# Side-chain substitutions in a minibinder against flagellar protein FliT

## The starting design and its site

The starting design was a helical minibinder of 69 residues that laid its first two helices against a largely helical surface of the flagellar protein FliT from Oxalobacteraceae. All structures and binding outcomes described here were computed, and none was measured experimentally.

Target sequence: MTSSDVIALYEHIAGLSSQMLAAARANDWASLSMLEQECAEHSRAVESNPLPPLSGADRMRKIALITQILATDRQITEITEPWMARLAEINQRTAAPQELAAH

Starting binder sequence: QSKSSAEAMRQFIMKQILSLFEEAKKLNPKAREELLDLLEKLRKEYKKWYGDKSGELERLYKKAKEAVQ

Co-folded model of the target and the binder:
Amino acid sequence: MTSSDVIALYEHIAGLSSQMLAAARANDWASLSMLEQECAEHSRAVESNPLPPLSGADRMRKIALITQILATDRQITEITEPWMARLAEINQRTAAPQELAAH
Amino acid sequence: QSKSSAEAMRQFIMKQILSLFEEAKKLNPKAREELLDLLEKLRKEYKKWYGDKSGELERLYKKAKEAVQ
Repeated sequence: MTSSDVIALYEHIAGLSSQMLAAARANDWASLSMLEQECAEHSRAVESNPLPPLSGADRMRKIALITQILATDRQITEITEPWMARLAEINQRTAAPQELAAH
Repeated sequence: QSKSSAEAMRQFIMKQILSLFEEAKKLNPKAREELLDLLEKLRKEYKKWYGDKSGELERLYKKAKEAVQ
């Protein structure tokens, strides 16, 4: 695996995370789920294949891409976490309020 | 998000932080300091957003810092 291959891998993962954010903003949970699976495949590929060390410029690009991925995933979570919490709250409301209060 | 997908991204980011610590060991002192500053920021952001219930992030981070020192 070359340095160019390594950078392309991170760029692909960053691109997938950007698409996931767009899907979350559009409430497109089906696309989000599909993109999450594709992202997981690439993450496993990185874990399964030792990556060569990068030169200075490529290393800085790698850092920028990881920073972007983290920030993008944060934004996705900010959208999805309240939604998931509301869904959980709605499901609890179909039960007696006393059951909700007990937990 | 499915449990496996969300956990996979979290683990991926953690492993990239560790990989950057391994790269830092090979750098001159000035470049190493710059990279370590970025890694501290990444670790703090990760912990802020994902937490560290199992302590896994902190253990991996400490191991990587020990390898640099």

On binder helix 1, Met9, Phe12, Ile13 and Leu20 covered a nonpolar stretch of the target that included Val46, Ile63, Ile66, Ile69 and Leu70. Binder Gln16 hydrogen-bonded to target Tyr10, and binder Glu23 formed salt bridges with target Arg59 and Lys62. Binder helix 2 ran alongside, from Leu35 against target Arg59 to Trp49 and Tyr50 against target Arg74 and Leu70, respectively.

Each variant carried a substitution in the binder and was compared with the parent sequence, meaning the best-ranked design up to that point.

## Helix 2 and the middle of helix 1

Predicted affinity for the target was reduced after p.Trp49Lys. The tryptophan had rested against target Arg74, whereas the lysine variant could not be placed reliably on the target. An indole ring is a favorable neighbor for arginine, so exchanging it for another positive charge plausibly removed an attraction and added repulsion.

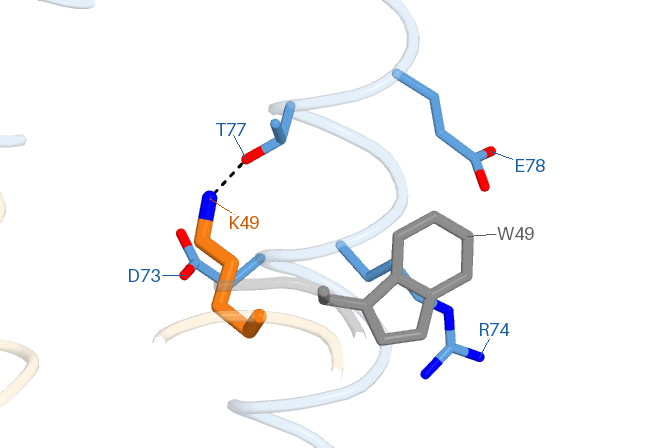
The p.Trp49Lys site, with the old side chain in gray, the new one in orange and target Asp73, Arg74, Thr77 and Glu78 in blue. These views use one predicted model apiece and draw its polar contacts as dashes; the description keeps to bonds found in a majority of the models.

With p.Lys44Glu in place, the target was predicted to be engaged about as well as by the parent sequence. Neither side chain at this helix 2 position kept a contact with the target, which probably explained why reversing the charge mattered little.

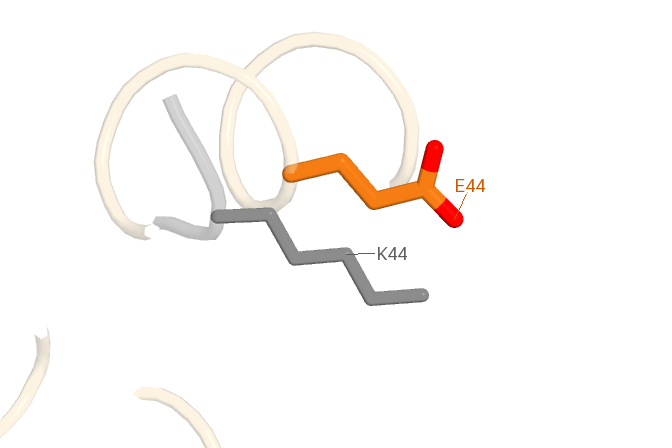
The p.Lys44Glu site, with no target residue near enough to be drawn.

The p.Gln16Lys variant was predicted to bind far more weakly than the parent sequence. Binder Gln16 had lain against target Tyr10 and Ile66 while hydrogen-bonding to the tyrosine, and with lysine no dependable binding geometry emerged. A neutral amide likely suited this partly nonpolar site, where a charged amine would be costly to strip of water.

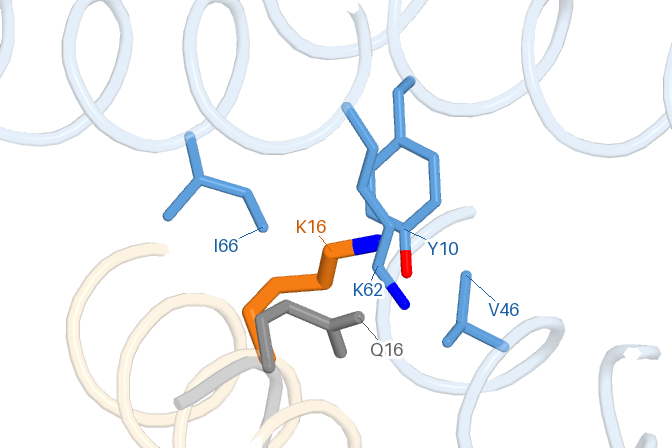
The p.Gln16Lys variant laid onto the earlier design's pose, with target Tyr10, Val46, Lys62 and Ile66.

Set against the parent sequence, p.Leu38Ile outperformed it in the predictions and was carried forward. Both leucine and isoleucine at this helix 2 position leaned on target Met60, so the contacts did not explain the gain. The β-branched isomer may have fitted the same nonpolar space more closely.

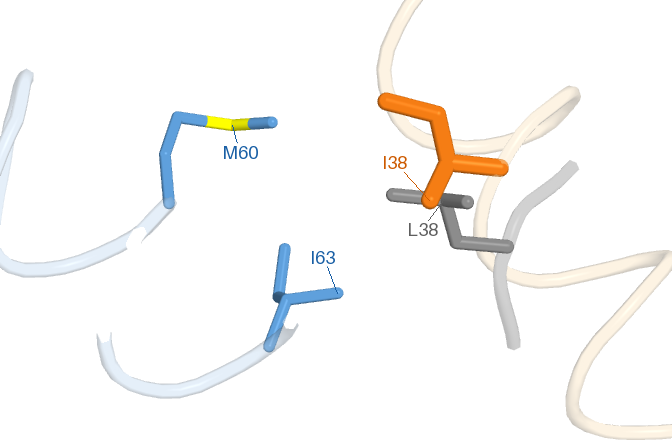
The p.Leu38Ile site, with target Met60 and Ile63.

When p.Arg32Lys was modeled, the complex was essentially unaffected. Neither basic residue engaged the target steadily from this part of helix 2. A hydrogen bond appeared elsewhere, between binder Ser19 and target Lys62, but the substitution was not retained.

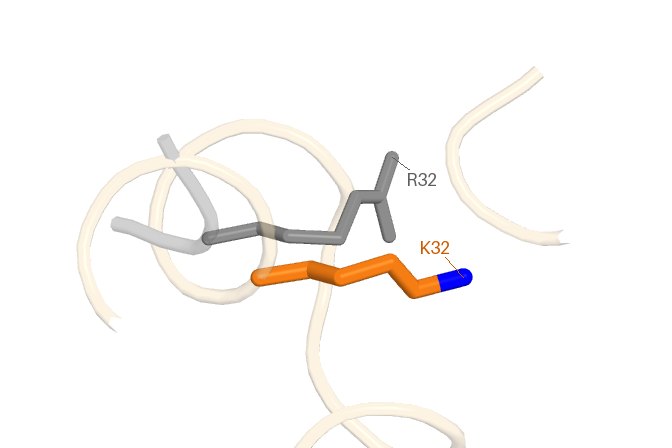
The p.Arg32Lys site, with no target residue within drawing distance.

## The N-terminal end of helix 1 and the interface margins

Compared with the parent sequence, p.Lys3Gly was predicted to preserve affinity. Binder Lys3, near the start of helix 1, had no lasting partner on the target, and neither did glycine, so the side chain appeared dispensable.

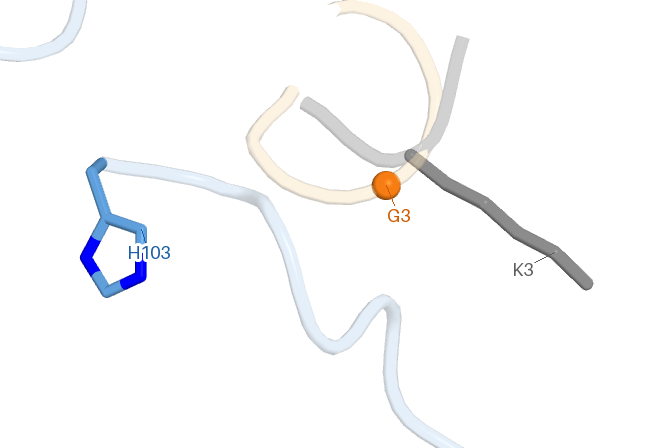
The p.Lys3Gly site, with target His103.

Computed affinity was about unchanged after p.Lys3Tyr. The aromatic ring also found no persistent target contact. Together with the glycine variant, this suggested that binder position 3 was largely indifferent to size and charge.

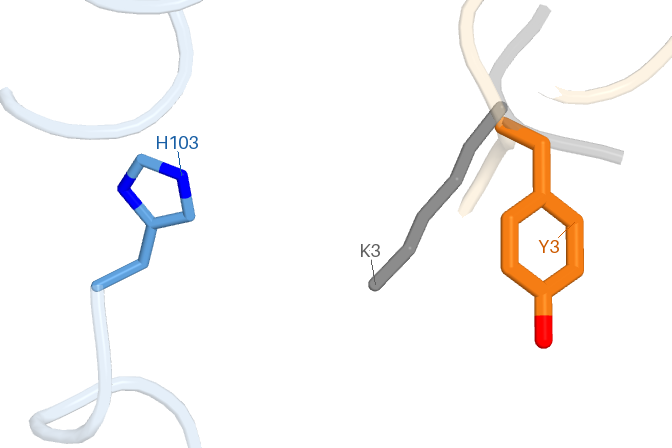
The p.Lys3Tyr site, with target His103.

With p.Glu45Leu in place, modeled engagement of the target roughly equaled that of the parent sequence. This helix 2 position traded a salt bridge with target Arg74 for a glancing contact with target Leu70, while binder Trp49 gained packing against target Leu70 and Ala71. The added nonpolar contact may have offset the lost ion pair.

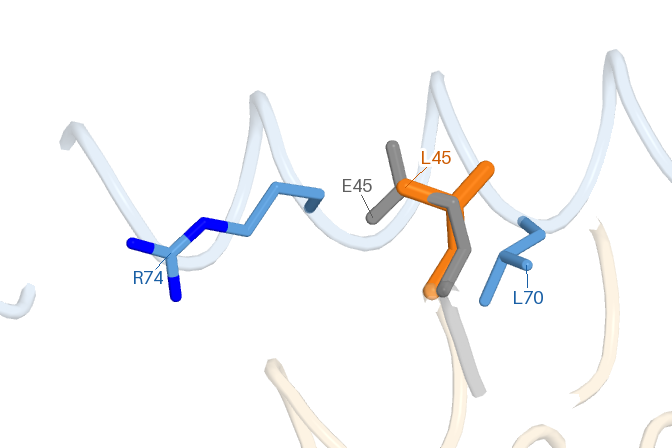
The p.Glu45Leu site, with target Leu70 and Arg74.

The p.Met9Lys variant showed weaker predicted binding than the parent sequence. In the parent, the methionine only grazed target Ile13, Cys39, Ser43, Ile69 and Asp73. Lysine lay against target Cys39 and Asp73, formed a salt bridge with the latter and hydrogen-bonded to target Ser17, while binder Ala8 settled onto target Ala40 and Arg44. These additions presumably did not repay the cost of bringing a charge into partly hydrophobic surroundings.

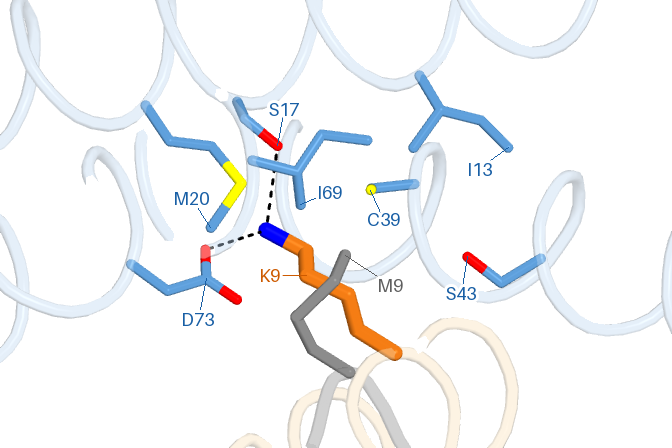
The p.Met9Lys site, with target residues including Ile13, Ser17, Cys39, Ile69 and Asp73.

In predicted standing, p.Ala8Glu matched the parent sequence. Alanine had brushed target Glu47, whereas glutamate formed a salt bridge with target Arg44, and binder Ser19 gained a hydrogen bond to target Lys62. Ion pairs at the edge of an interface compete with water, which may explain the lack of net benefit.

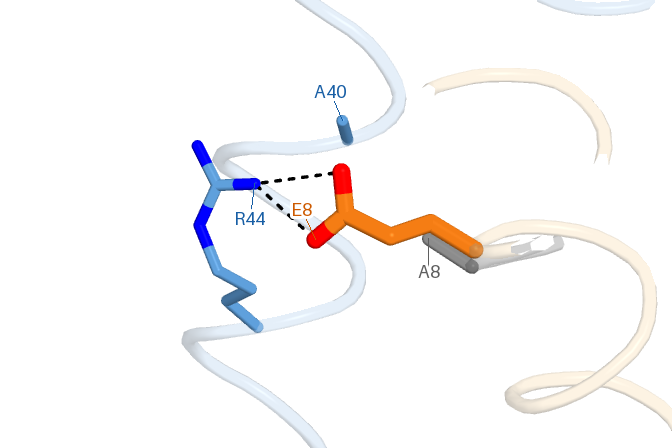
The p.Ala8Glu site, with target Ala40 and Arg44.

## The body of helix 2 and helix 3

When p.Leu39Ile was modeled, the complex was stabilized, and the substitution joined p.Leu38Ile in the parent sequence. Neither residue at binder position 39 held a contact with the target. Elsewhere, binder Ser19 hydrogen-bonded to target Lys62, and binder Glu23 and Glu45 came to rest on target Leu54 and Leu70, respectively. The effect was probably indirect, perhaps through an adjustment in how the binder's helices sat together.

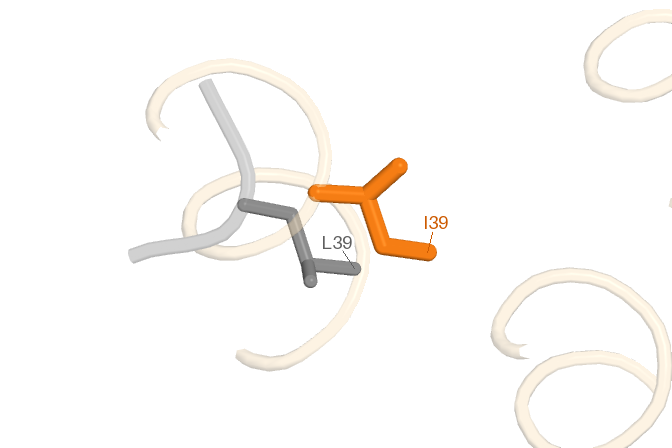
The p.Leu39Ile site, with no target residue close enough to appear.

Relative to the parent sequence, p.Tyr46Lys was predicted to reduce affinity greatly. The tyrosine had touched target Leu70 only lightly. Lysine kept no target contact, and binder Glu45 also lost its packing on that leucine. The penalty seemed large for such modest losses, suggesting that the ring also supported the local structure of the binder.

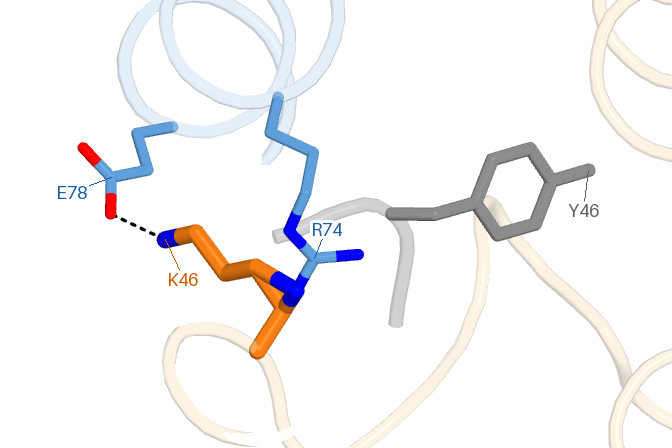
The p.Tyr46Lys site, with the old binder laid onto the new pose and target Arg74 and Glu78 shown.

Predicted affinity fell sharply after p.Leu42Lys. Leucine had sat against target Thr67, whereas lysine lay on target Leu70 with its charge close to that of target Arg74, and the binder shifted. Binder Met9, Ile13 and Gln16 lost their respective contacts with target Asp73, Ile69 and Ile66, while binder Ser5, Ile17 and Glu23 picked up target Gln37, Leu70 and Ile63. A nonpolar residue here apparently helped hold the whole interface in register.

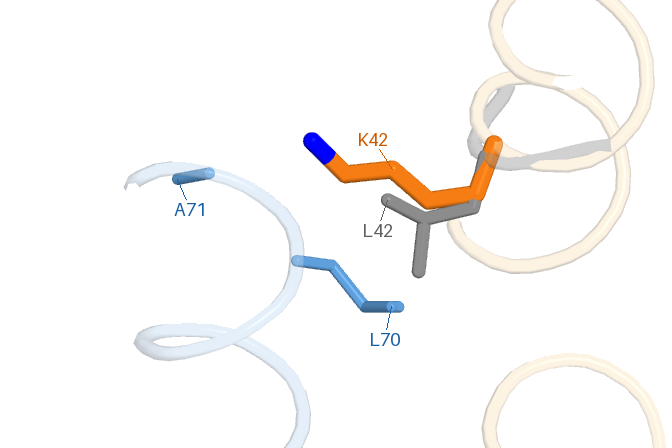
The p.Leu42Lys site, with the old binder laid onto the new pose and target Leu70 and Ala71 shown.

With p.Tyr61Phe in place, the target was predicted to be engaged better than by the parent sequence, and the substitution was kept. Neither ring at this helix 3 position made steady contact with the target, so the interface offered no explanation. Removing the hydroxyl may have favored packing within the binder.

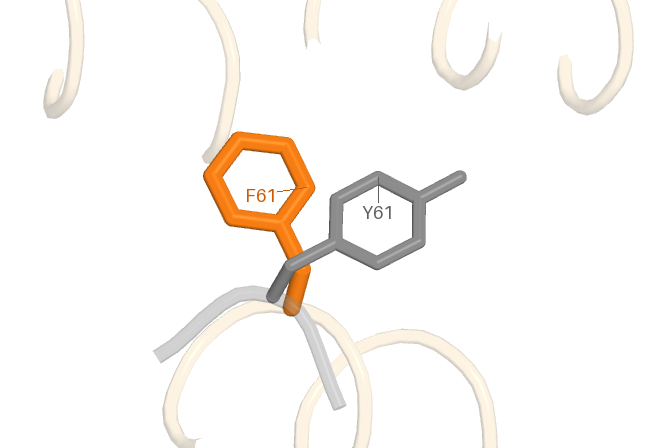
The p.Tyr61Phe site, with no target residue near enough to be shown.

## Polar and aromatic positions on helices 1 and 2

The p.Lys15His variant was predicted to bind on par with the parent sequence. Lysine had made only slight contact with target Glu47, whereas histidine packed against it and formed a hydrogen bond. Binder Leu42 meanwhile lost its contact with target Thr67, and the two changes may have canceled.

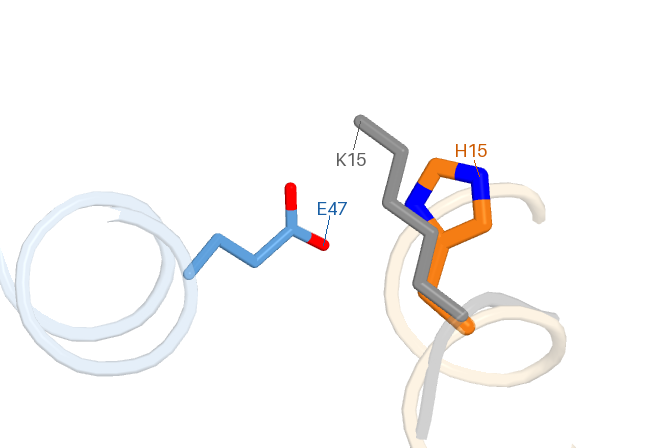
The p.Lys15His site, with target Glu47.

In the computed comparison, p.Ser5Met stood level with the parent sequence. Serine had just reached target Glu36, and the longer methionine lay along target Glu36 and Gln37. Covering these polar residues with a nonpolar side chain probably offered little hydrophobic gain.

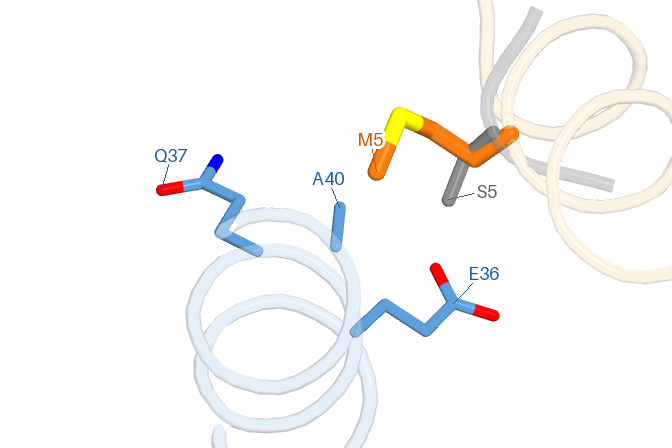
The p.Ser5Met site, with target Glu36, Gln37 and Ala40.

When p.Tyr50Leu was modeled, the complex was strongly destabilized. Tyrosine had both covered target Leu70 and hydrogen-bonded to target Asp73, and leucine did neither. Along helix 1, binder Ser5, Ala8 and Met9 gained packing on target Glu36, Ala40 and Cys39, while binder Phe12 and Glu23 lost theirs on target Glu47 and Arg59. The reach of the ring and its hydroxyl may both have mattered, although this variant did not separate them.

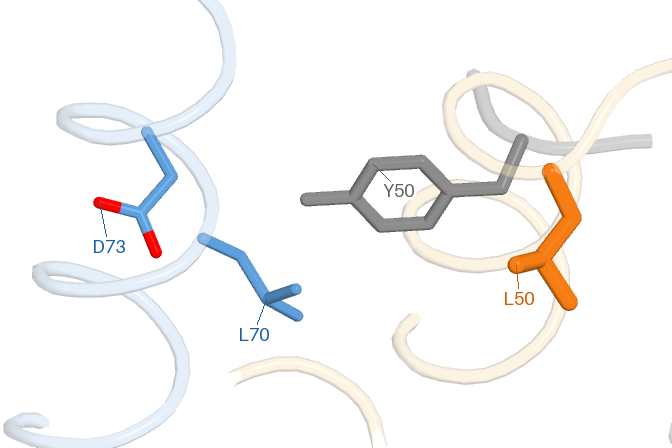
The p.Tyr50Leu site, with target Leu70 and Asp73.

Compared with the parent sequence, p.Glu23Trp was predicted to lower affinity severely. Glutamate had lain against target Arg59 and formed a salt bridge with it, whereas the tryptophan variant yielded no trustworthy arrangement of the complex. Loss of the complementary charge, the bulk of the indole or both could have been responsible.

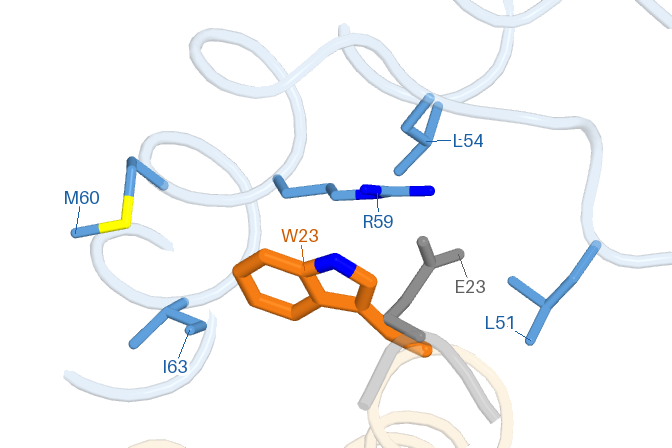
The p.Glu23Trp site, with target Leu51, Leu54, Arg59, Met60 and Ile63.

Modeled affinity was reduced after p.Tyr46Trp. Tryptophan skimmed target Leu70 as tyrosine had, and binder Lys15 gained packing on target Glu47, so the contacts did not account for the decline. The penalty was smaller than with lysine, consistent with a position that favored a ring but accommodated a larger one poorly.

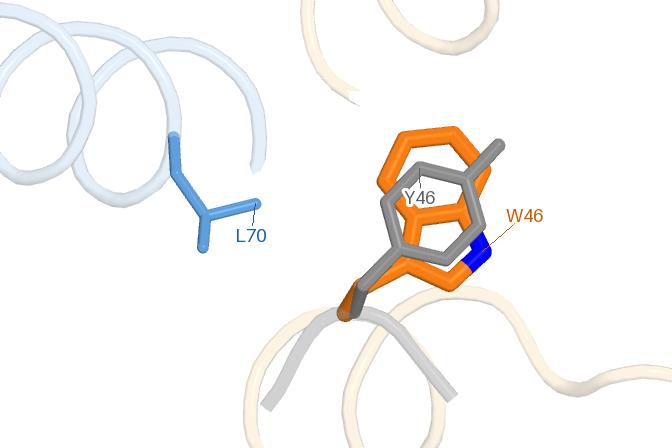
The p.Tyr46Trp site, with target Leu70.

## The interface as a whole

The best design was p.Leu38Ile + p.Leu39Ile + p.Tyr61Phe, which ranked far above the starting design and had a confidently predicted interface. Of its substituted residues, only Ile38 contacted the target steadily, in this complex at target Ile63.

Final binder sequence: QSKSSAEAMRQFIMKQILSLFEEAKKLNPKAREELLDIIEKLRKEYKKWYGDKSGELERLFKKAKEAVQ

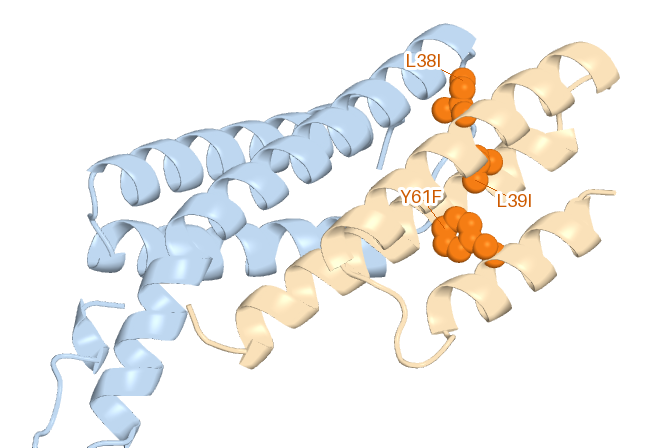
The whole final complex, with the target in pale blue, the binder in pale orange and the side chains of p.Leu38Ile + p.Leu39Ile + p.Tyr61Phe as orange spheres.

The predictions favored a binder that covered the target's nonpolar surface and met its polar groups with well-matched partners. Binder Phe12, Ile13 and Leu20, which were not varied, supplied hydrophobic packing together with Ile38 and Leu42. Around them, the preferred binder residues were a neutral amide at position 16 for target Tyr10, an acid at 23 for target Arg59, tryptophan at 49 for target Arg74, and tyrosine at 50 for target Leu70 and Asp73. Tyrosine at binder position 46, isoleucine at 39 and phenylalanine at 61 were also favored despite little or no direct contact.

The predictions disfavored lysine at binder positions 9, 16, 42, 46 and 49, tryptophan at 23 and 46, and leucine at 50. Extra peripheral contacts from binder positions 5, 8 and 15 brought no clear advantage, and the predicted gains came from conservative changes to hydrophobic side chains at or behind the binding face.